# Mutating a nanobody against a flavohemoprotein

Target, a flavohemoprotein from Gammaproteobacteria: MNQHNLEIFNRSLQRVTSSPAFFDCFYDNFINQSDEISRFFKNRDMAQLKKKLRETLFMLAETAEGRPGLTLYIEMLGRIHKRLNVQRKHFNMWEEALLEAVKIYDDEYDDEVLAAWLYVIDEVIETMFSALEEARLKAS

Starting nanobody, numbered sequentially along the chain: DVQLQASGGGSVQAGGSLRLSCVASQNDIFKAAAGWYRQVPGSQRERVALIVLDRITYAGSVEGRFTISRDNAKNSIYLQMNNLKPEDSAVYYCRAWADRTYWGQGTQVTVSS

The two are predicted to dock like this:
């Protein structure tokens, strides 16, 4: 794990989450991408989802120290998303919505901030996707 | 409107090599981050290689055999694929992260035993 990218990610995370609207912006961006995405969130407690996403992002800021429980947590999230029939295209749409919200709310946004966020969240997506594919193969 | 054009796919026997290219229609599209993904019919797209600024990551299944590179002067990224195996057969897609995320249309790679 690159410590420099984690430091940039953590500073950017601190900046964007200082605005209470950041998570609203993210979910608006994500849910409005398609009716399919919107249906995943029908009847969901949005305040709880924002809280959980915030907690996950701050846990990712600690990834440089190789926390073993974080990998298992992300793998469990992947299995939960399998039950909801979430596919890689939906993870990609999630990533795009998150990066757009960062661009809007980080007043120091630049190519290094983009790279740092991608460095962190692409590995989360790969970990969740790997767990999703492992669960699918076991169920067959 | 930004377009990514992937090329260089084709048919090759196991053990052979191919070089994929992806050209962007505008400057600075690959500056921050770019990658290659592949998809076998009936499966989901998987990441093969990622370049973020000066850092490169590969999927474990291709490490040591594939090399991603970037040429900012030509608005291009490449994937050199050596020692190809039948399980490398897939449609390969380039991806860029710039003002937003862009995907190429794909190029087919077929590796026969």
């Amino acid at each position: 794990m690159n410590q420099h990218n984690l430091e940039i990610f953590n500073r950017s995370l601190q900046r964007v989450t200082s605005s209470p609207a950041f998570f609203d912006c993210f979910y608006d961006n994500f849910i409005n991408q398609s009716d399919e995405i919107s249906r995943f969130f029908k009847n969901r407690d949005m305040a709880q989802l924002k809280k959980k996403l915030r907690e996950t992002l701050f846990m990712l800021a600690e990834t440089a120290e190789g926390r073993p429980g974080l990998t298992l947590y992300i793998e469990m999230l992947g299995r939960i998303h399998k039950r909801l029939n979430v596919q890689r295209k939906h993870f990609n749409m999630w990533e795009e919505a998150l990066l757009e919200a960062v661009k809007i709310y980080d007043d120091e946004y630049d190519d290094e901030v983009l790279a740092a966020w991608l460095y962190v969240i692409d590995e989360v997506i790969e970990t969740m996707f790997s767990a999703l594919e492992e669960a699918r193969l076991k169920a067959s | 409107d930004v377009q990514l054009q992937a090329s260089g796919g084709g048919s090759v026997q196991a053990g052979g090599s191919l070089r994929l290219s992806c050209v962007a229609s505008q400057n600075d599209i690959f500056k921050a981050a770019a990658g290659w993904y592949r998809q076998v019919p009936g499966s989901q797209r998987e990441r093969v290689a990622l370049i973020v600024l000066d850092r490169i990551t590969y999927a474990g299944s291709v490490e040591g055999r594939f090399t991603i590179s970037r040429d900012n002067a030509k608005n291009s990224i490449y994937l050199q694929m050596n020692n190809l195996k039948p399980e490398d057969s897939a449609v390969y897609y380039c991806r860029a992260w710039a003002d937003r995320t862009y995907w190429g249309q794909g190029t087919q790679v077929t590796v026969s035993s």

All structures and binding outcomes here are computed predictions, not measurements.

## 1. Thr57→Asn/Thr101→Pro

The starting nanobody is the first reference. Its Thr57, in CDR2, has no steady target contact, while Thr101, in CDR3, packs against target Glu96. Predicted affinity falls sharply, and no reliable complex emerges. Proline may distort the CDR3 backbone, although the two mutations cannot be judged separately.

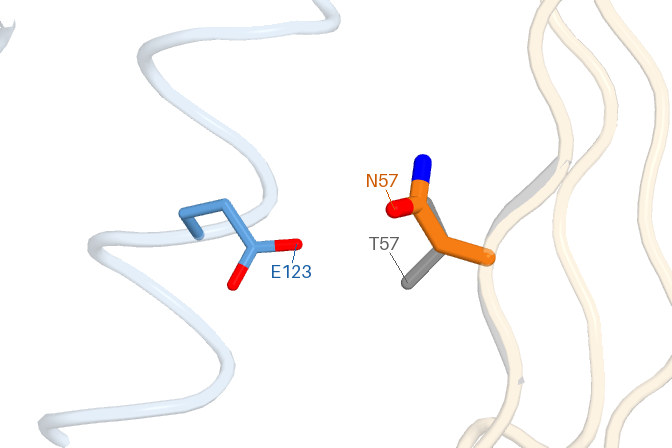
Thr57→Asn with target Glu123, overlaid on the reference pose (old side chain gray, new orange, target residues blue). Throughout, dashed lines are the polar contacts of just the one model drawn; some don't hold up in repeat predictions, and the text doesn't count them.

## 2. Ala32→Asn/Trp97→Phe

Ala32, in CDR1, rests against target Leu114. Trp97, in CDR3, hydrogen-bonds to target Glu95 and packs against Leu118. The design is predicted to bind much worse, and its placement is uncertain. Phenylalanine lacks the indole NH donor, and asparagine brings a polar amide to a hydrophobic contact; either could be costly.

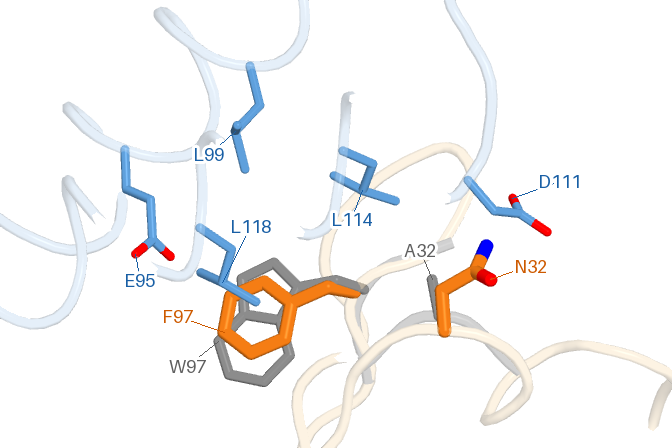
Ala32→Asn/Trp97→Phe on the reference pose, with target Glu95, Leu114 and Leu118.

## 3. Ala33→His/Arg95→Gly

Ala33, in CDR1, only grazes target Leu118, whereas Arg95, in CDR3, forms a salt bridge with target Glu95. The pair is predicted to be strongly deleterious, leaving no dependable binding mode. Glycine cannot supply the salt bridge, and histidine may also crowd its surroundings.

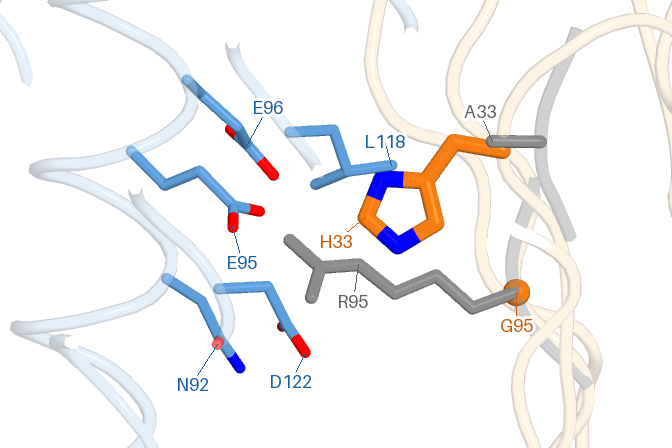
Ala33→His/Arg95→Gly superimposed on the reference pose, with target Glu95 and Leu118.

## 4. Leu50→Trp/Arg55→Ser/Thr57→Val

All three positions lie in CDR2. Leu50 packs against target Asp122, Arg55 brushes target Asn2 and Asn5, and Thr57 has no steady partner. Predicted affinity rises, and this design becomes the reference.

Trp50 reaches target Leu118 as well as Asp122, Ser55 hydrogen-bonds to and packs against target Tyr119, and Val57 makes no lasting contact. A short polar side chain plausibly fits beside Tyr119 better than arginine, but the gain belongs to the set.

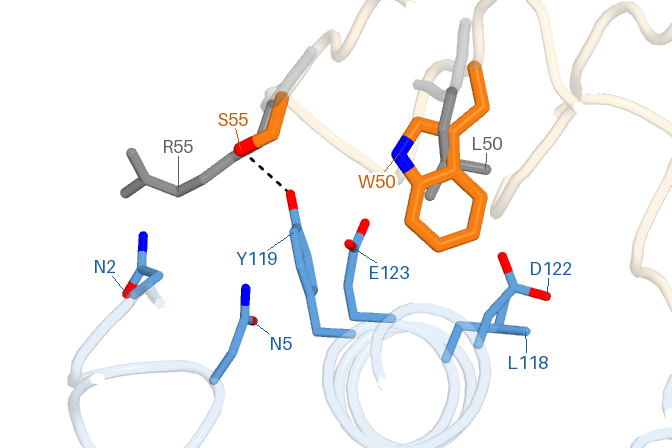
Leu50→Trp and Arg55→Ser with target Leu118, Tyr119 and Asp122.

## 5. Trp50→Val/Thr101→Ile

Trp50 covers target Leu118 and Asp122, and Thr101 lies against target Glu96. Predicted binding is greatly reduced, with no credible pose. Valine may be too short to fill position 50, while isoleucine removes a hydroxyl beside an acidic residue.

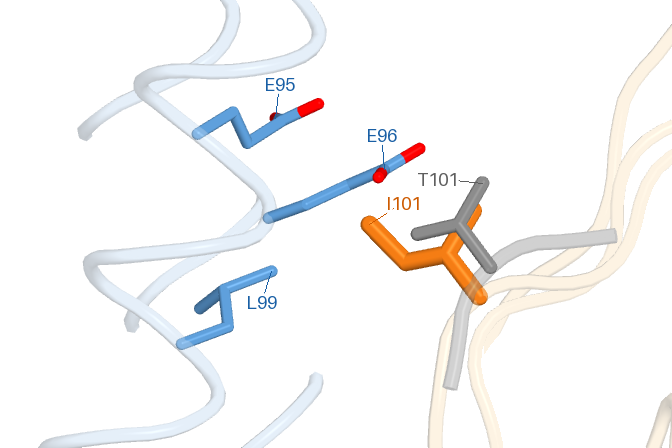
Thr101→Ile with target Glu95, Glu96 and Leu99.

## 6. Lys31→Arg/Val52→Thr/Leu53→Ser

Lys31, in CDR1, forms a salt bridge with target Asp111. In CDR2, Val52 packs against target Ala115 and Tyr119, and Leu53 against Glu112 and Ala115. The design underperforms badly in silico and cannot be placed with confidence. Arginine preserves the charge, so suspicion falls more on the two hydroxyl side chains, which replace nonpolar cover over target Ala115.

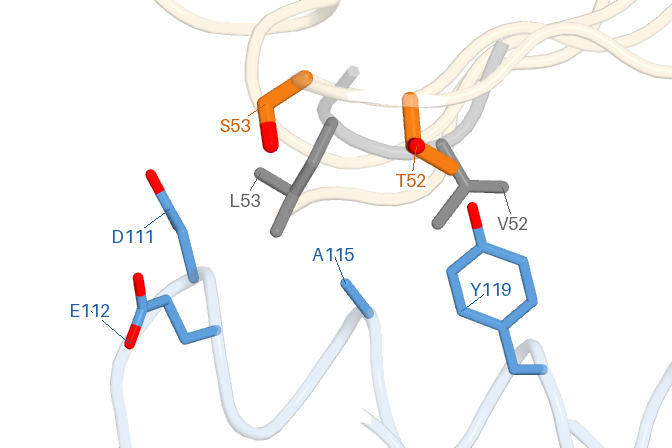
Val52→Thr and Leu53→Ser on the reference pose, with target Glu112, Ala115 and Tyr119.

## 7. Trp50→Leu/Val52→Ala/Ser55→Arg

In the reference, Trp50 contacts target Leu118 and Asp122, Val52 contacts Ala115 and Tyr119, and Ser55 hydrogen-bonds to Tyr119. Predicted affinity falls steeply, and no convincing complex forms. Two side chains shrink and one grows, so lost packing and crowding near target Tyr119 are both possible causes.

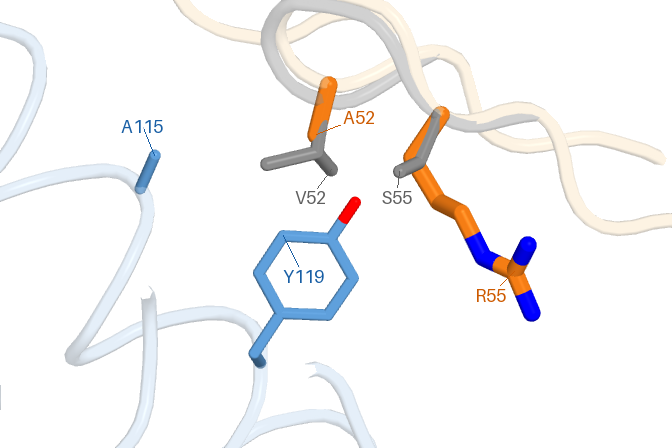
Val52→Ala and Ser55→Arg overlaid on the reference pose, with target Ala115 and Tyr119.

## 8. Trp50→Leu/Val52→Ala

The same two mutations now alter the packing on target Ala115, Leu118, Tyr119 and Asp122, with Ser55 retained. This design is predicted to bind far better and replaces the reference.

Leu50 keeps both of tryptophan's partners, Ala52 touches only target Ala115, and binder Ala32 regains contact with target Leu114. The smaller side chains may let the nanobody settle closer to the helix. Design 7 differs only by Arg55, so serine is strongly favored over arginine in this setting.

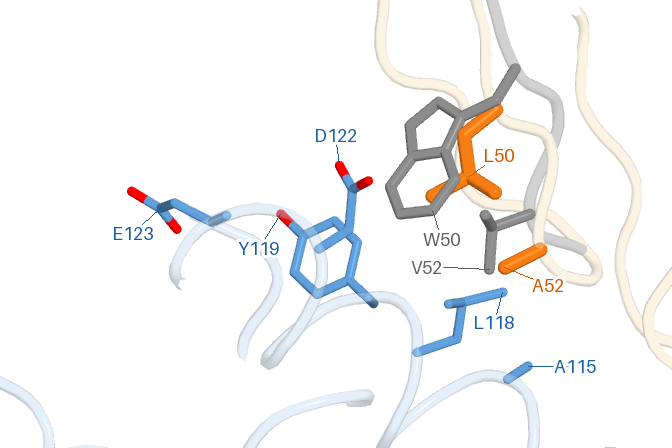
Trp50→Leu/Val52→Ala with target Ala115, Leu118, Tyr119 and Asp122.

## 9. Arg95→Gly/Ala98→Val

Arg95 now forms salt bridges with target Glu95 and Glu96 and packs against Asn92. Ala98, also in CDR3, just reaches target Leu114. Predicted binding is severely reduced, and the pose is unresolved. As in design 3, removing a positive charge from this acidic patch is the likely cause, though again a second mutation accompanies it.

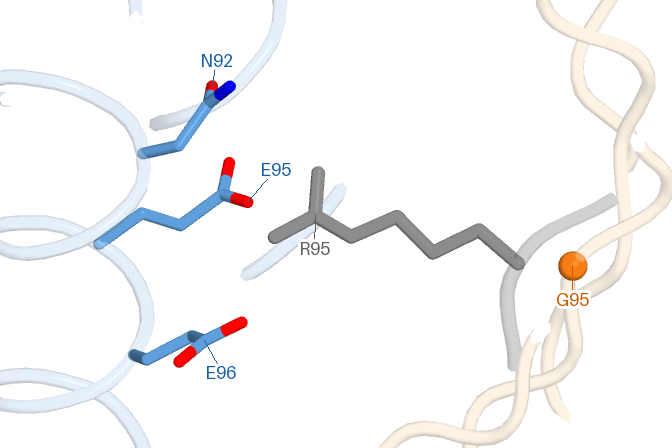
Arg95→Gly with target Asn92, Glu95 and Glu96.

## 10. Lys31→His/Leu53→Arg

Lys31 pairs with target Asp111, and Leu53 packs against target Asp111, Glu112 and Ala115. The combination is predicted to be deleterious. His31 hydrogen-bonds to Asp111 in place of the salt bridge, and Arg53 retains only the Ala115 contact. Despite the nearby carboxylates, arginine gains no salt bridge, so the design appears to give up charge pairing and packing for little return.

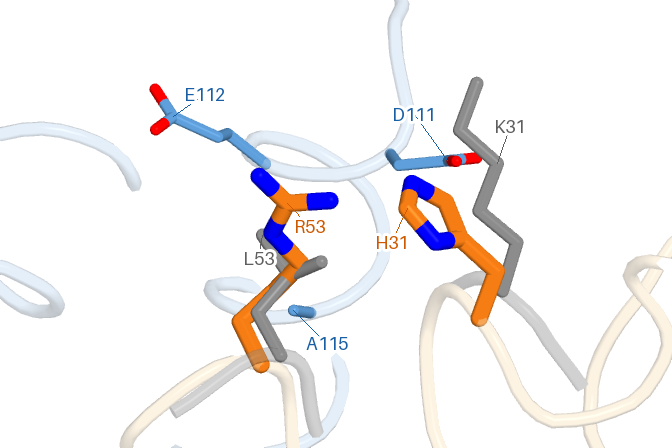
Lys31→His/Leu53→Arg with target Asp111, Glu112 and Ala115.

## 11. Lys31→His/Trp97→Val

Lys31 is salt-bridged to target Asp111, while Trp97 hydrogen-bonds to target Glu95 and packs against it and Leu118. Here predicted affinity falls a long way.

His31 again hydrogen-bonds to Asp111, but Val97 keeps only Leu118. Binder Tyr37 and Arg95 engage target Asp122, while Leu50 loses Asp122, Arg95 loses Glu96, and Asp99 loses its backbone hydrogen bond to target Lys103. The larger loss than in design 10 suggests that the indole helps position its neighbors.

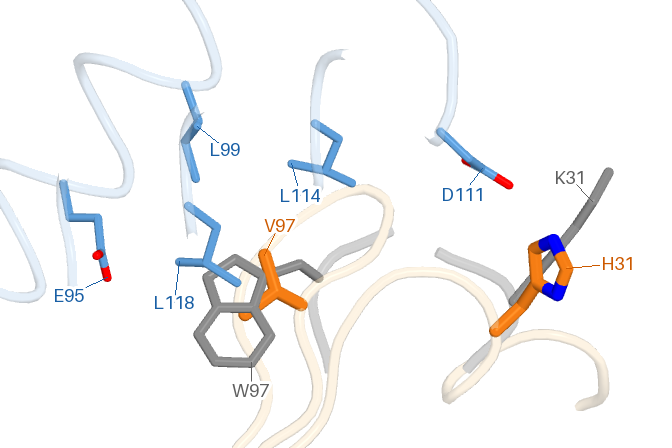
Lys31→His/Trp97→Val with target Glu95, Asp111 and Leu118.

## 12. Ile56→Leu/Val57→Ala

In CDR2, Ile56 has no steady target contact, and Val57 by now packs against target Tyr119. The design outperforms the reference in silico and takes its place. Leu56 only skims Tyr119, and Ala57 has no regular partner. These contacts do not explain the gain.

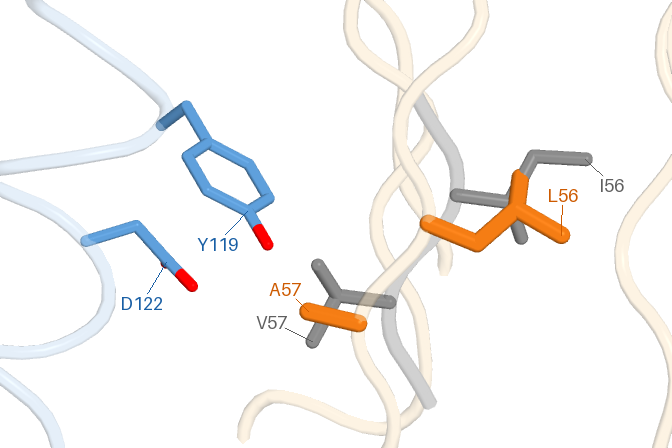
Ile56→Leu/Val57→Ala with target Tyr119 and Asp122.

## 13. Ala32→Trp/Leu50→Phe

Ala32 sits against target Asp111 and Leu114, and Leu50 against Leu118 and Asp122. Introducing both aromatic rings is predicted to be highly deleterious, and no trustworthy pose results. Position 50 accommodated tryptophan in design 4, albeit with different neighbors, so crowding at position 32 is the more likely explanation.

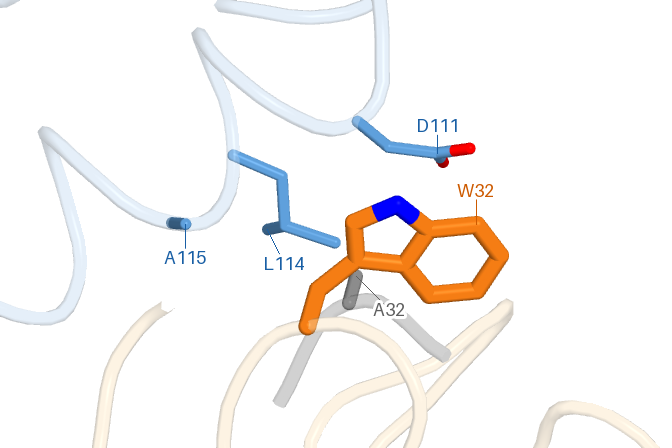
Ala32→Trp with target Asp111, Leu114 and Ala115.

## 14. Ala32→Tyr/Asp99→Asn/Arg100→Lys

Ala32 packs against target Asp111 and Leu114. In CDR3, the backbone of Asp99 hydrogen-bonds to target Lys103, and Arg100 has no steady contact. Predicted binding is much reduced, with no well-defined complex. The CDR3 mutations are fairly conservative, although one removes a negative charge near Lys103. Tyrosine may simply be too large, consistent with the asparagine and tryptophan designs at position 32.

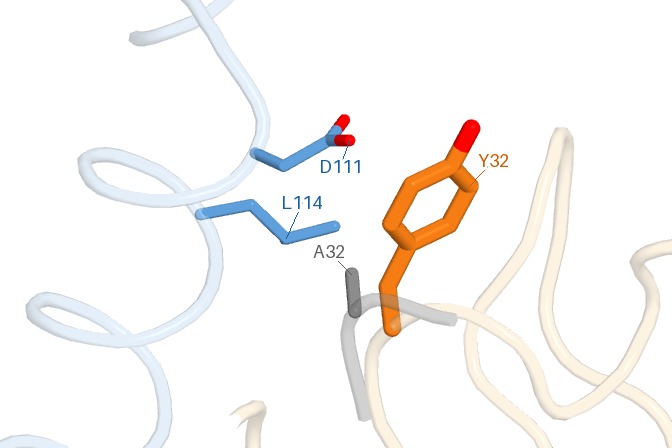
Ala32→Tyr with target Asp111 and Leu114.

## 15. Leu53→Tyr/Ser55→Leu/Trp97→Tyr

Leu53 contacts target Glu112 and Ala115. Ser55 now hydrogen-bonds to target Asn2 and Asn5 and packs against Tyr119, while Trp97 spans target Glu95 and Leu118. The design is predicted to bind far worse, and its orientation is uncertain. Leucine cannot make serine's side-chain hydrogen bonds, and either tyrosine could fit poorly, so no single cause stands out.

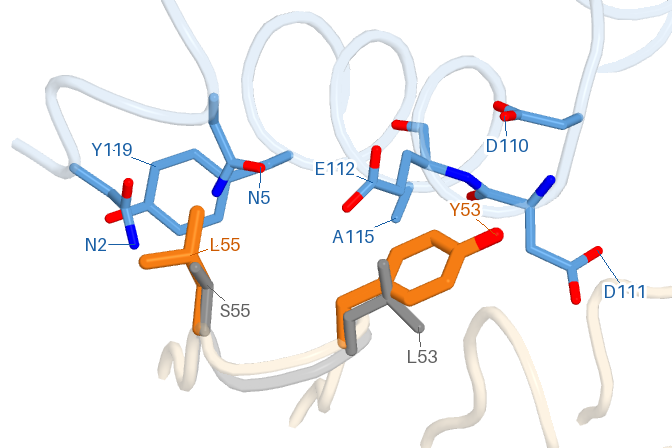
Leu53→Tyr and Ser55→Leu on the reference pose, with target Asn2, Asn5, Glu112, Ala115 and Tyr119.

## 16. Leu50→Ile/Ala52→Val

Leu50 packs against target Leu118 and Asp122, and Ala52 against Ala115. Predicted affinity falls markedly.

Ile50 merely grazes Asp122, while Val52 still meets Ala115. Binder Ser55 loses target Asn5 and Tyr119, and Trp97 no longer packs against target Glu95. The two β-branched side chains may hold the nanobody slightly off the helix, in keeping with the closer fit inferred for design 8.

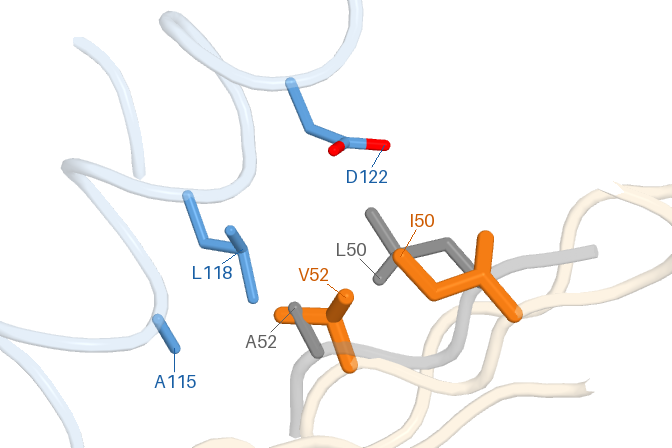
Leu50→Ile/Ala52→Val with target Ala115, Leu118 and Asp122.

## 17. Leu53→Glu/Arg95→Lys

Leu53 lies against target Glu112 and Ala115, and Arg95 bridges target Glu95 and Glu96. This pair underperforms by a wide margin in silico, yielding no reliable pose. Glu53 would bring negative charge to an acidic surface, and lysine may not span both carboxylates as arginine's broad guanidinium does.

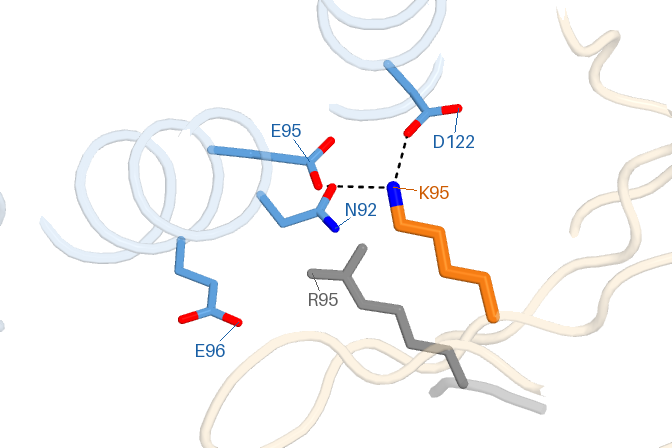
Arg95→Lys with target Asn92, Glu95 and Glu96.

## The final design and what the target favors

Design 12 is the best overall, with a confidently modelled interface and far better predicted binding than the start. It carries Val52→Ala/Arg55→Ser/Ile56→Leu/Thr57→Ala, with position 50 back at leucine.

Final sequence: DVQLQASGGGSVQAGGSLRLSCVASQNDIFKAAAGWYRQVPGSQRERVALIALDSLAYAGSVEGRFTISRDNAKNSIYLQMNNLKPEDSAVYYCRAWADRTYWGQGTQVTVSS

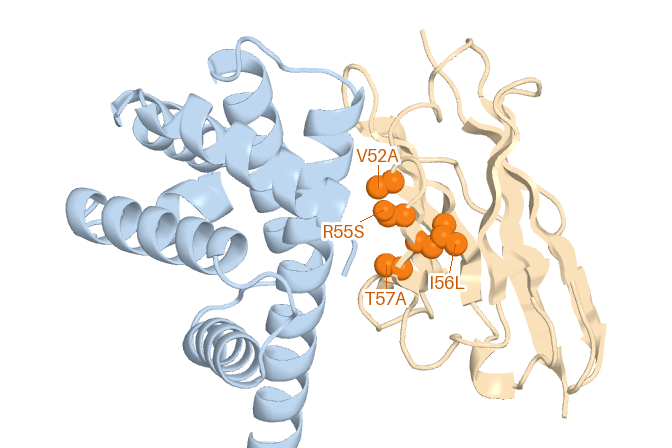
The final complex, with the target pale blue, the binder pale orange and side chains that differ from the start as orange spheres.

The predictions favor positive charges facing this acidic helical surface: binder Lys31 at target Asp111, Arg95 at Glu95 and Glu96, and framework Arg47 at Asp122 and Glu123. Arg47 is never mutated, so its role is inferred from contacts alone, as is that of framework Gln44 against target Gln87, Arg88 and Phe129.

Across target Leu114, Ala115 and Leu118, they favor closely fitting nonpolar side chains: alanine at binder positions 32 and 52, and leucine at 50 and 53. Trp97 combines packing on target Leu118 with a hydrogen bond to Glu95, and the small, polar Ser55 suits target Asn2, Asn5 and Tyr119. Binder Asp99 and Thr101 add contacts with target Lys103 and Glu96. Leu56 and Ala57 are favored together without an evident contact to explain it.

Designs predicted to bind worse include those with larger residues at 32, β-branched residues at 50, polar or charged residues at 53, long side chains in place of Ser55, or replacements for Lys31, Arg95, Trp97 or Thr101. These are best avoided, although only Ser55→Arg is isolated from accompanying mutations.